Scientist: This site on the bacterial small ribosomal subunit protein bS20 is mostly helical, with basic and acidic side chains set among hydrophobic ones. How does a nanobody accommodate all three?

The target sequence is: MPLHGSAAKRHRQSEKRRLRNKMVKTRVRSSTRRFLEFVDEKAGEEAQNQYREVSSLLDRAVSKGVLHKNTAARKKRRLHKMLVSLR

The starting nanobody is: QVQLVESGGGSVQAGGSLRLSCVASGDTLIVYRMGWFRQAPGKEREGVAALRTARGRTYYADSVKGRFTVSLDNAKNTVYLQMNSLKPEDTALYYCAASWNVSDNDLDPENYEYWGQGTQVTVSA

Here is the predicted structure of the unmutated complex.
Amino acid sequence: MPLHGSAAKRHRQSEKRRLRNKMVKTRVRSSTRRFLEFVDEKAGEEAQNQYREVSSLLDRAVSKGVLHKNTAARKKRRLHKMLVSLR
Amino acid sequence: QVQLVESGGGSVQAGGSLRLSCVASGDTLIVYRMGWFRQAPGKEREGVAALRTARGRTYYADSVKGRFTVSLDNAKNTVYLQMNSLKPEDTALYYCAASWNVSDNDLDPENYEYWGQGTQVTVSA
């Protein structure tokens, strides 16, 4: 059975959403890894700047429905504890 | 929270090799380091090998240096322990552990928050 117009549209939108969600998750992961690199190097100022970026990416992921707000809040708290412990 | 599942344990003769695997799931983005620990009957749990996740920097107990290798596959969220030249003294329950704690002692079990169930390694003479 060939795809109908509304079925074809939902398929295209589902694929677009899947790709966007993957890109969002990848960006969060990459930014978090960079933060951990600065923590390992004891680079406090760089780690603080990177924390701000990760925090922003986590908020955007919640807004896009990729991540639950409670999960993002927990991740922010744990990353912040790492940042504070550098001193 | 992070969940850790070990596999790859078993029985082997002295001089043999085993590869342990530990699959991490859950909130793995915040894990600062992962480690392998072991506990023989009647002994305290001791650090074997550890790895910092950002750049893969590794740490080993003196008793296993040159014989064991820890590694991480970020794509699979899996940490491995390659154990070569096994000795009867390596017989123990081996645990995978993970930490968000940035303290300096990577082989101290008190610095790890997440633990697997353990996998038995038995090395016969």

Colleague: Charges need partners or water, while nonpolar surfaces need a close fit. All structures and binding outcomes here are computed, not measured. Numbering runs sequentially along each chain, without an antibody scheme. Each mutant is compared with the reference, the best design so far, which is initially the starting nanobody.

Scientist: In the binder's CDR1, L29 rests against target R29 and K75, and I30 against K75 and R78. What about L to F at position 29 with I to V at position 30?

Colleague: Predicted binding is essentially unchanged, so the reference stays. F29 adds target T32, V30 shifts to L79, and binder W100 loses target K81. The gains and losses may cancel.

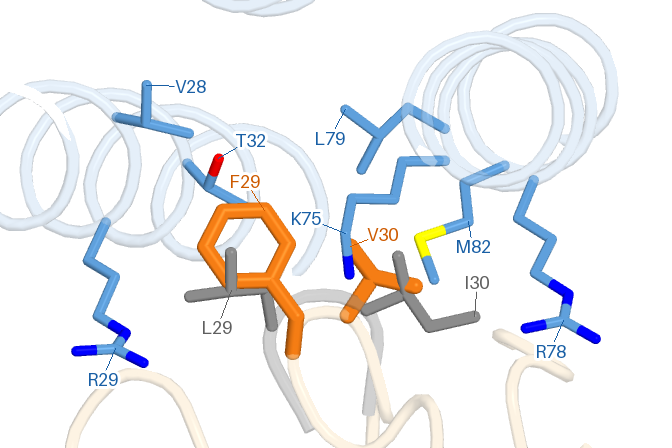
L to F at position 29 and I to V at position 30 near target R29, T32, K75 and L79, with old side chains gray, new ones orange and target residues blue. In every panel, a dashed line is a polar contact in that particular model; the text follows the consensus of the predictions, so the two can differ.

Scientist: Binder R52, in CDR2, forms a salt bridge with target D40. Suppose R to W at position 52 accompanies L to I at position 29, beside target R29 and K75.

Colleague: That is predicted to weaken binding greatly, and the mutant cannot be placed reliably. Losing the charge pair is a plausible cause, though the edits aren't separated.

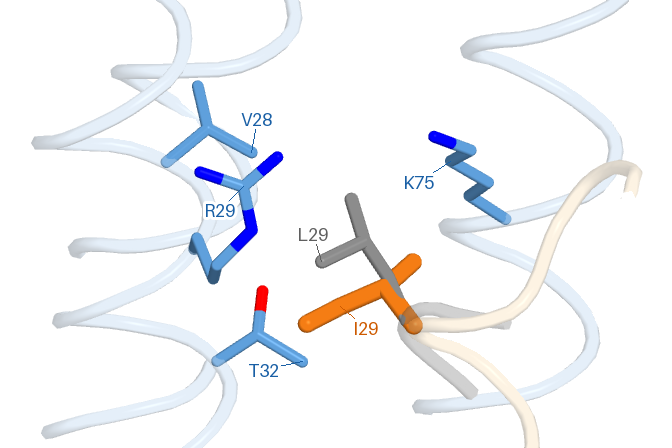
L to I at position 29, overlaid on the reference pose near target R29 and K75.

Scientist: Binder Y32 touches target V39 and hydrogen-bonds to D40, while binder R55 pairs with target E41. And Y to Q at position 32 with R to K at position 55?

Colleague: Together they are predicted to diminish binding sharply, leaving the pose uncertain. Lysine keeps the charge, so I suspect the missing aromatic ring, although lysine's shorter reach could matter too.

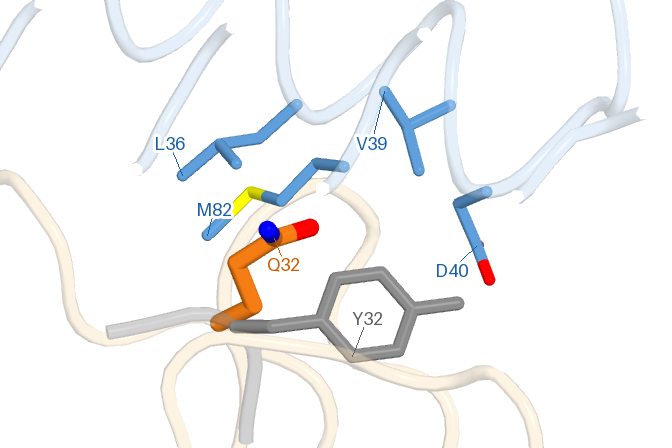
Y to Q at position 32, overlaid on the reference pose near target V39, D40 and M82.

Scientist: Take I to Q at position 30 and Y to T at position 32, where the old residues meet target K75 and R78, and V39 and D40, respectively.

Colleague: This mutant is predicted to weaken binding severely, with no dependable placement. Both edits make the side chain more polar, probably leaving less hydrophobic surface to bury.

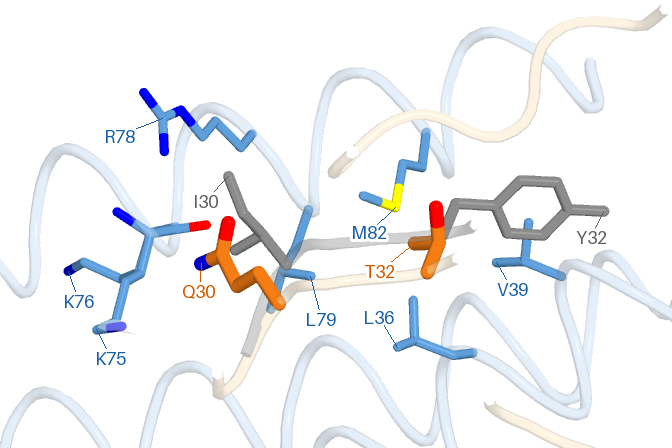
I to Q at position 30 and Y to T at position 32 near target V39, K75, R78 and L79.

Scientist: Binder A54 lies against target L36 and E37, its backbone hydrogen-bonded to R33. How does A to W at position 54 fare with R to Q at position 52, the partner of target D40?

Colleague: The pair is predicted to diminish binding, and the pose is unresolved. Glutamine cannot form a salt bridge, and tryptophan may crowd the helix.

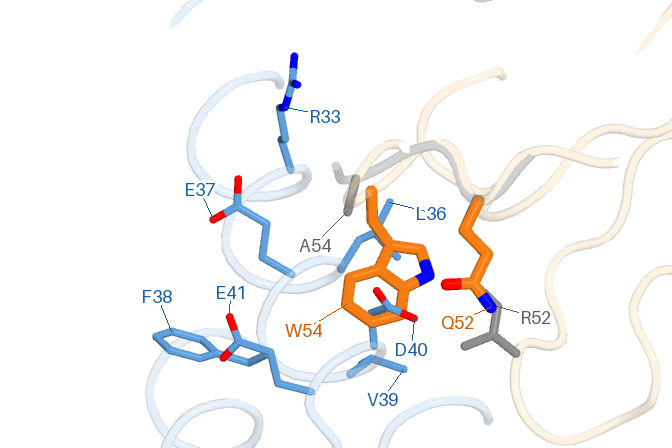
A to W at position 54 and R to Q at position 52, overlaid on the reference pose near target R33, L36, E37 and D40.

Scientist: Binder D27 forms salt bridges with target R74 and K75, and L29 touches R29 and K75. What follows from D to E at position 27 plus L to G at position 29?

Colleague: Little changes in predicted binding, and the reference stands. E27 still pairs with target R74, G29 only grazes T32 and L36, and binder V102 picks up target S85. The leucine seems dispensable in this setting.

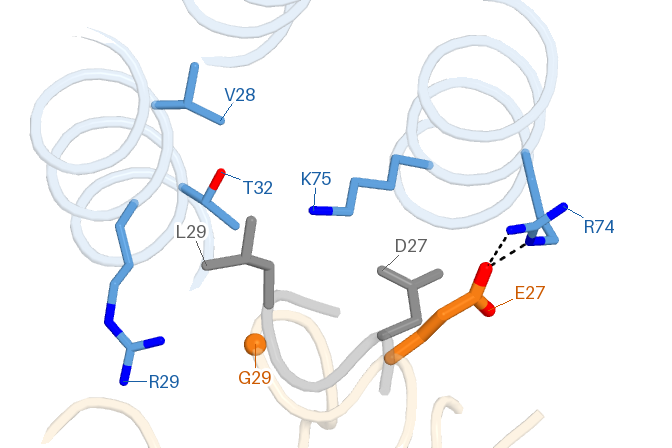
D to E at position 27 and L to G at position 29 near target R29, T32, R74 and K75.

Scientist: Consider I to L at position 30, against target K75 and R78, with N to G at position 105, a CDR3 residue lacking any stable target contact.

Colleague: These edits are predicted to strengthen binding, and the mutant becomes the reference. L30 keeps both contacts and adds target L79, while binder Y32 gains target M82. Leucine's branching may fit better, but G105, still out of contact, could contribute through loop shape.

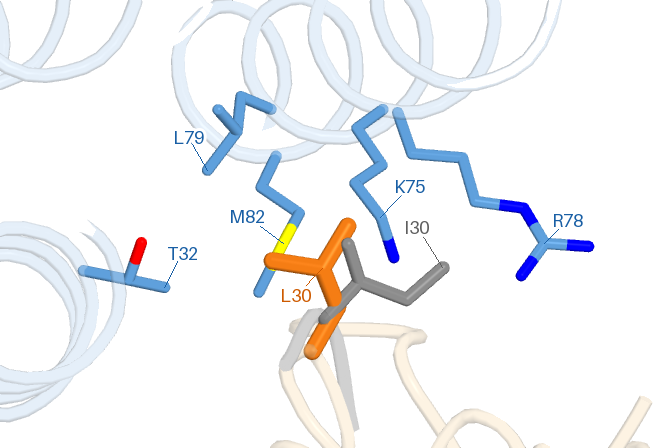
I to L at position 30 near target K75, R78, L79 and M82.

Scientist: In this reference, binder D27 pairs with target K75, and Y114 in CDR3 hydrogen-bonds to target R78. What of D to G at position 27 and Y to R at position 114?

Colleague: They are predicted to weaken binding. Neither new residue holds a contact, and binder L30 trades target R78 for T32. Removing an acid and adding a base probably suits this positive patch poorly.

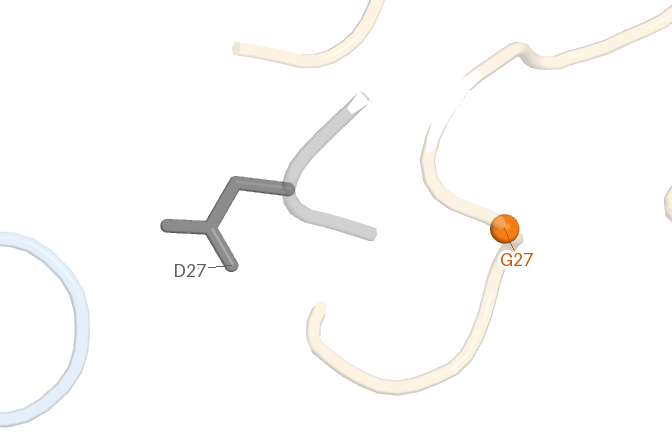
D to G at position 27, with the old binder overlaid on the new pose and no target residue close enough to draw.

Scientist: Also in CDR3, W100 leans on target R78, while S99 has no lasting contact. How about S to G at position 99 with W to Y at position 100?

Colleague: The combination is predicted to boost binding and is carried forward. Y100 keeps target R78, G99 remains out of contact, and binder A54 recovers its backbone hydrogen bond to target R33. A smaller ring or a more flexible backbone might help the loop settle.

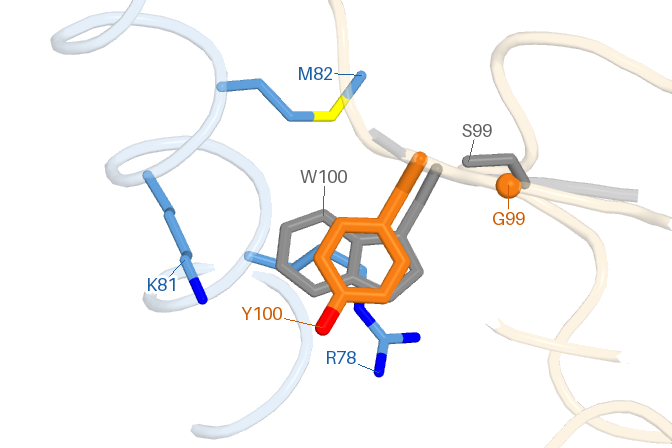
S to G at position 99 and W to Y at position 100 near target R78, K81 and M82.

Scientist: Binder L29 now touches target R29, T32 and K75, and L30 touches K75, R78 and L79. What happens with L to H at position 29 and L to F at position 30?

Colleague: That mutant is predicted to diminish binding substantially. H29 retains only target R29, and F30 swaps R78 for T32. Binder Y100 gains target M82 and a hydrogen bond to R78, but binder Y32 loses M82. The rings may disturb how CDR1 sits.

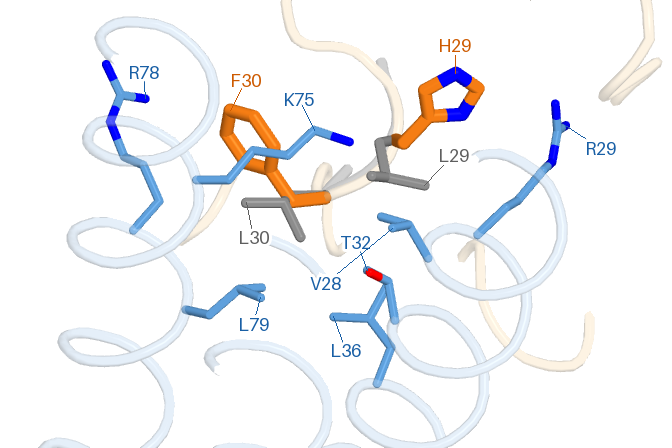
L to H at position 29 and L to F at position 30 near target R29, T32, K75 and L79.

Scientist: Binder T28 has no steady partner, while Y32 contacts target V39, D40 and M82, hydrogen-bonding to D40. And T to I at position 28 with Y to F at position 32?

Colleague: This pair is predicted to strengthen binding, giving a new reference. F32 keeps those neighbors without the hydrogen bond, and binder L30 adds target T32. The ring seems to matter more than the hydroxyl, although I28, still without a partner, may share the credit.

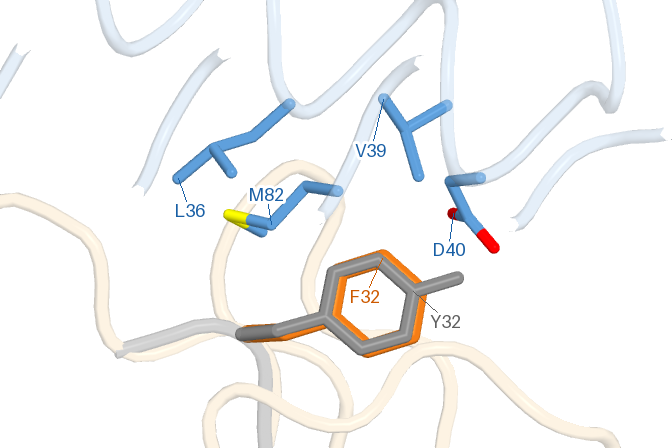
Y to F at position 32 near target L36, V39, D40 and M82.

Scientist: Binder V31 just brushes target L36, and N101 has no consistent contact. What about V to I at position 31 and N to S at position 101?

Colleague: Predicted binding holds level, and neither edit is kept. I31 is just as marginal a contact, and S101 finds no partner.

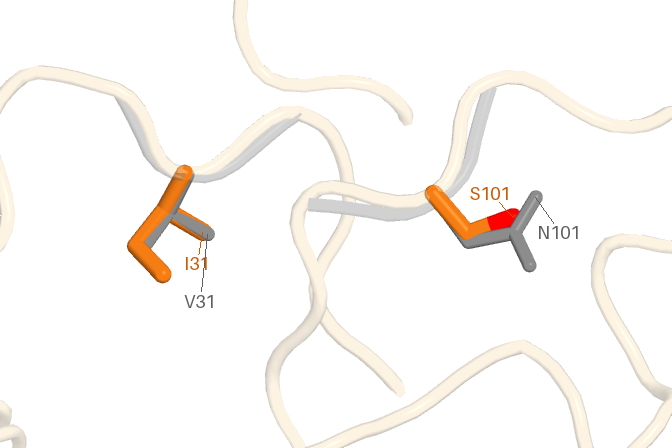
V to I at position 31 and N to S at position 101, with no target residue close enough to draw.

Scientist: Suppose N to S at position 101 comes with E to R at position 110, both CDR3 residues without stable target contacts.

Colleague: Again the prediction shows no real change in binding. Neither replacement engages the target, which probably explains why even a charge reversal is tolerated.

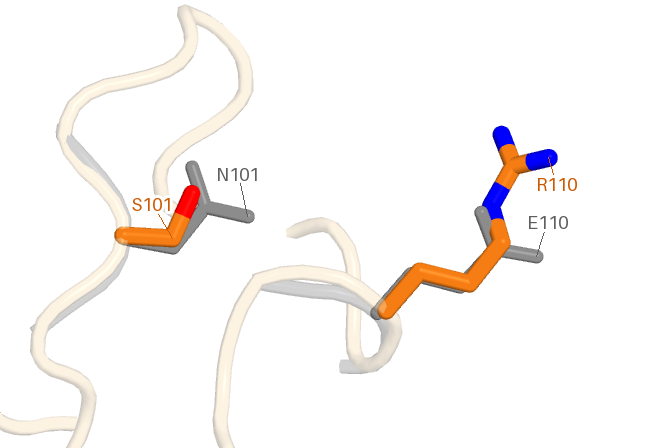
N to S at position 101 and E to R at position 110, with no target residue close enough to draw.

Scientist: And V to I at position 31, at the fringe of target L36, with E to R at position 110, which lacks a partner?

Colleague: Binding is predicted to stay about the same, as does the contact pattern at both positions. The reference is retained.

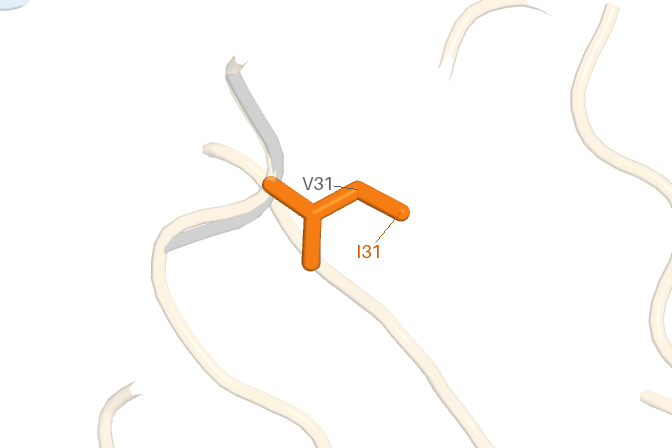
V to I at position 31, with no target residue close enough to draw.

Scientist: Binder L30 sits against target T32, K75, R78 and L79, and R52 pairs with D40. How do L to I at position 30 and R to S at position 52 fare?

Colleague: They are predicted to weaken binding greatly, and no trustworthy pose emerges. Isoleucine allowed a pose in the starting design, so the lost arginine is the likelier cause.

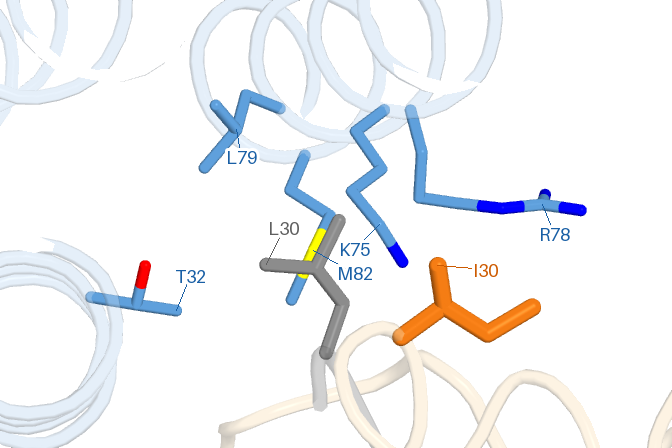
L to I at position 30, overlaid on the reference pose near target T32, K75, R78 and L79.

Scientist: Take L to D at position 29, which touches target R29 and T32, and R to P at position 52, opposite target D40.

Colleague: The edits are predicted to diminish binding steeply, with the placement in doubt. Proline removes the charge and may distort CDR2, obscuring whatever the aspartate does.

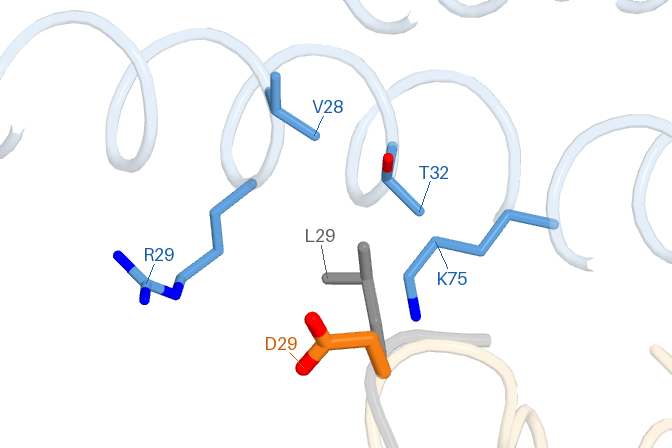
L to D at position 29, overlaid on the reference pose near target R29, T32 and K75.

Scientist: Binder D27 bridges to target R74 and K75, and A54 lies against R33, L36 and E37. What about D to Y at position 27 with A to H at position 54?

Colleague: This is predicted to weaken binding drastically, without a credible pose. Tyrosine gives up the negative charge, and histidine may be too bulky so near the helix.

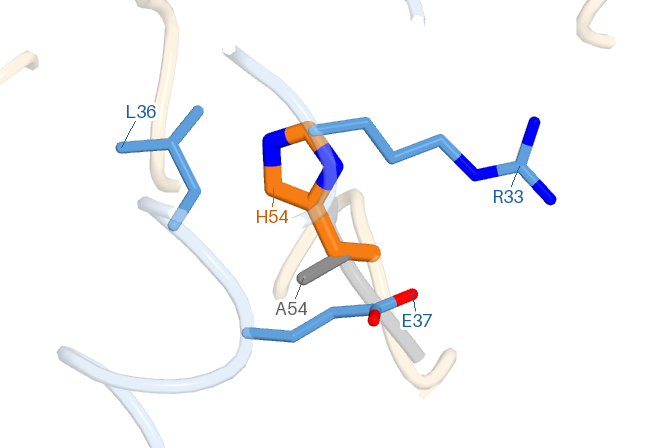
A to H at position 54 near target R33, L36 and E37.

Scientist: Consider R to K at position 52, paired with target D40, and Y to I at position 100, resting on target R78.

Colleague: Those edits are predicted to diminish binding heavily, and the pose is again unreliable. Lysine may not reproduce arginine's reach and hydrogen bonding, or isoleucine may be a poor substitute for a flat ring against R78.

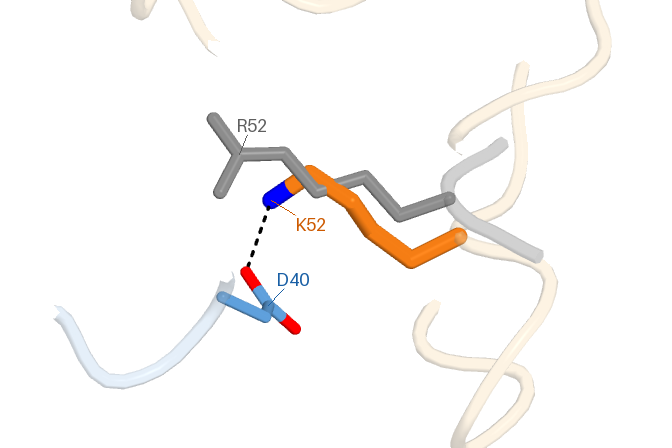
R to K at position 52 near target D40.

Scientist: Which design comes out best overall?

Colleague: The reference carrying I28, L30, F32, G99, Y100 and G105. It is predicted to boost binding greatly over the start, with moderate confidence in the modelled interface.

Its sequence is: QVQLVESGGGSVQAGGSLRLSCVASGDILLVFRMGWFRQAPGKEREGVAALRTARGRTYYADSVKGRFTVSLDNAKNTVYLQMNSLKPEDTALYYCAAGYNVSDGDLDPENYEYWGQGTQVTVSA

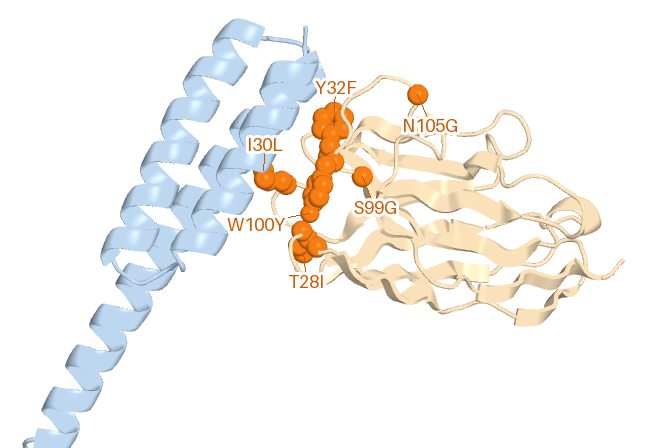
The whole final complex, with the target pale blue, the binder pale orange and side chains that differ from the start as orange spheres.

Scientist: So what does this target want from a binder?

Colleague: The predictions favor a hydrophobic center flanked by matched charges. In the center, they favor binder L30 against target T32, K75, R78 and L79, and binder F32 against target V39, D40 and M82. Binder V102 also covers target V39 and M82, and an aromatic residue at position 100 meets target R78.

Around that, binder R52 and R57 pair with target D40, binder R55 with target E41, and binder D104 with target K42. An acid at binder position 27 suits target R74 and K75, and small A54 fits against target R33, L36 and E37. Binder positions 31, 101 and 110 tolerate the edits tried.

Since the edits come in pairs, single assignments remain inferences. Still, the predictions argue against replacing binder R52, removing the acid at position 27, adding bulk at position 54, placing glutamine or phenylalanine at position 30, or losing the ring at position 32 or 100.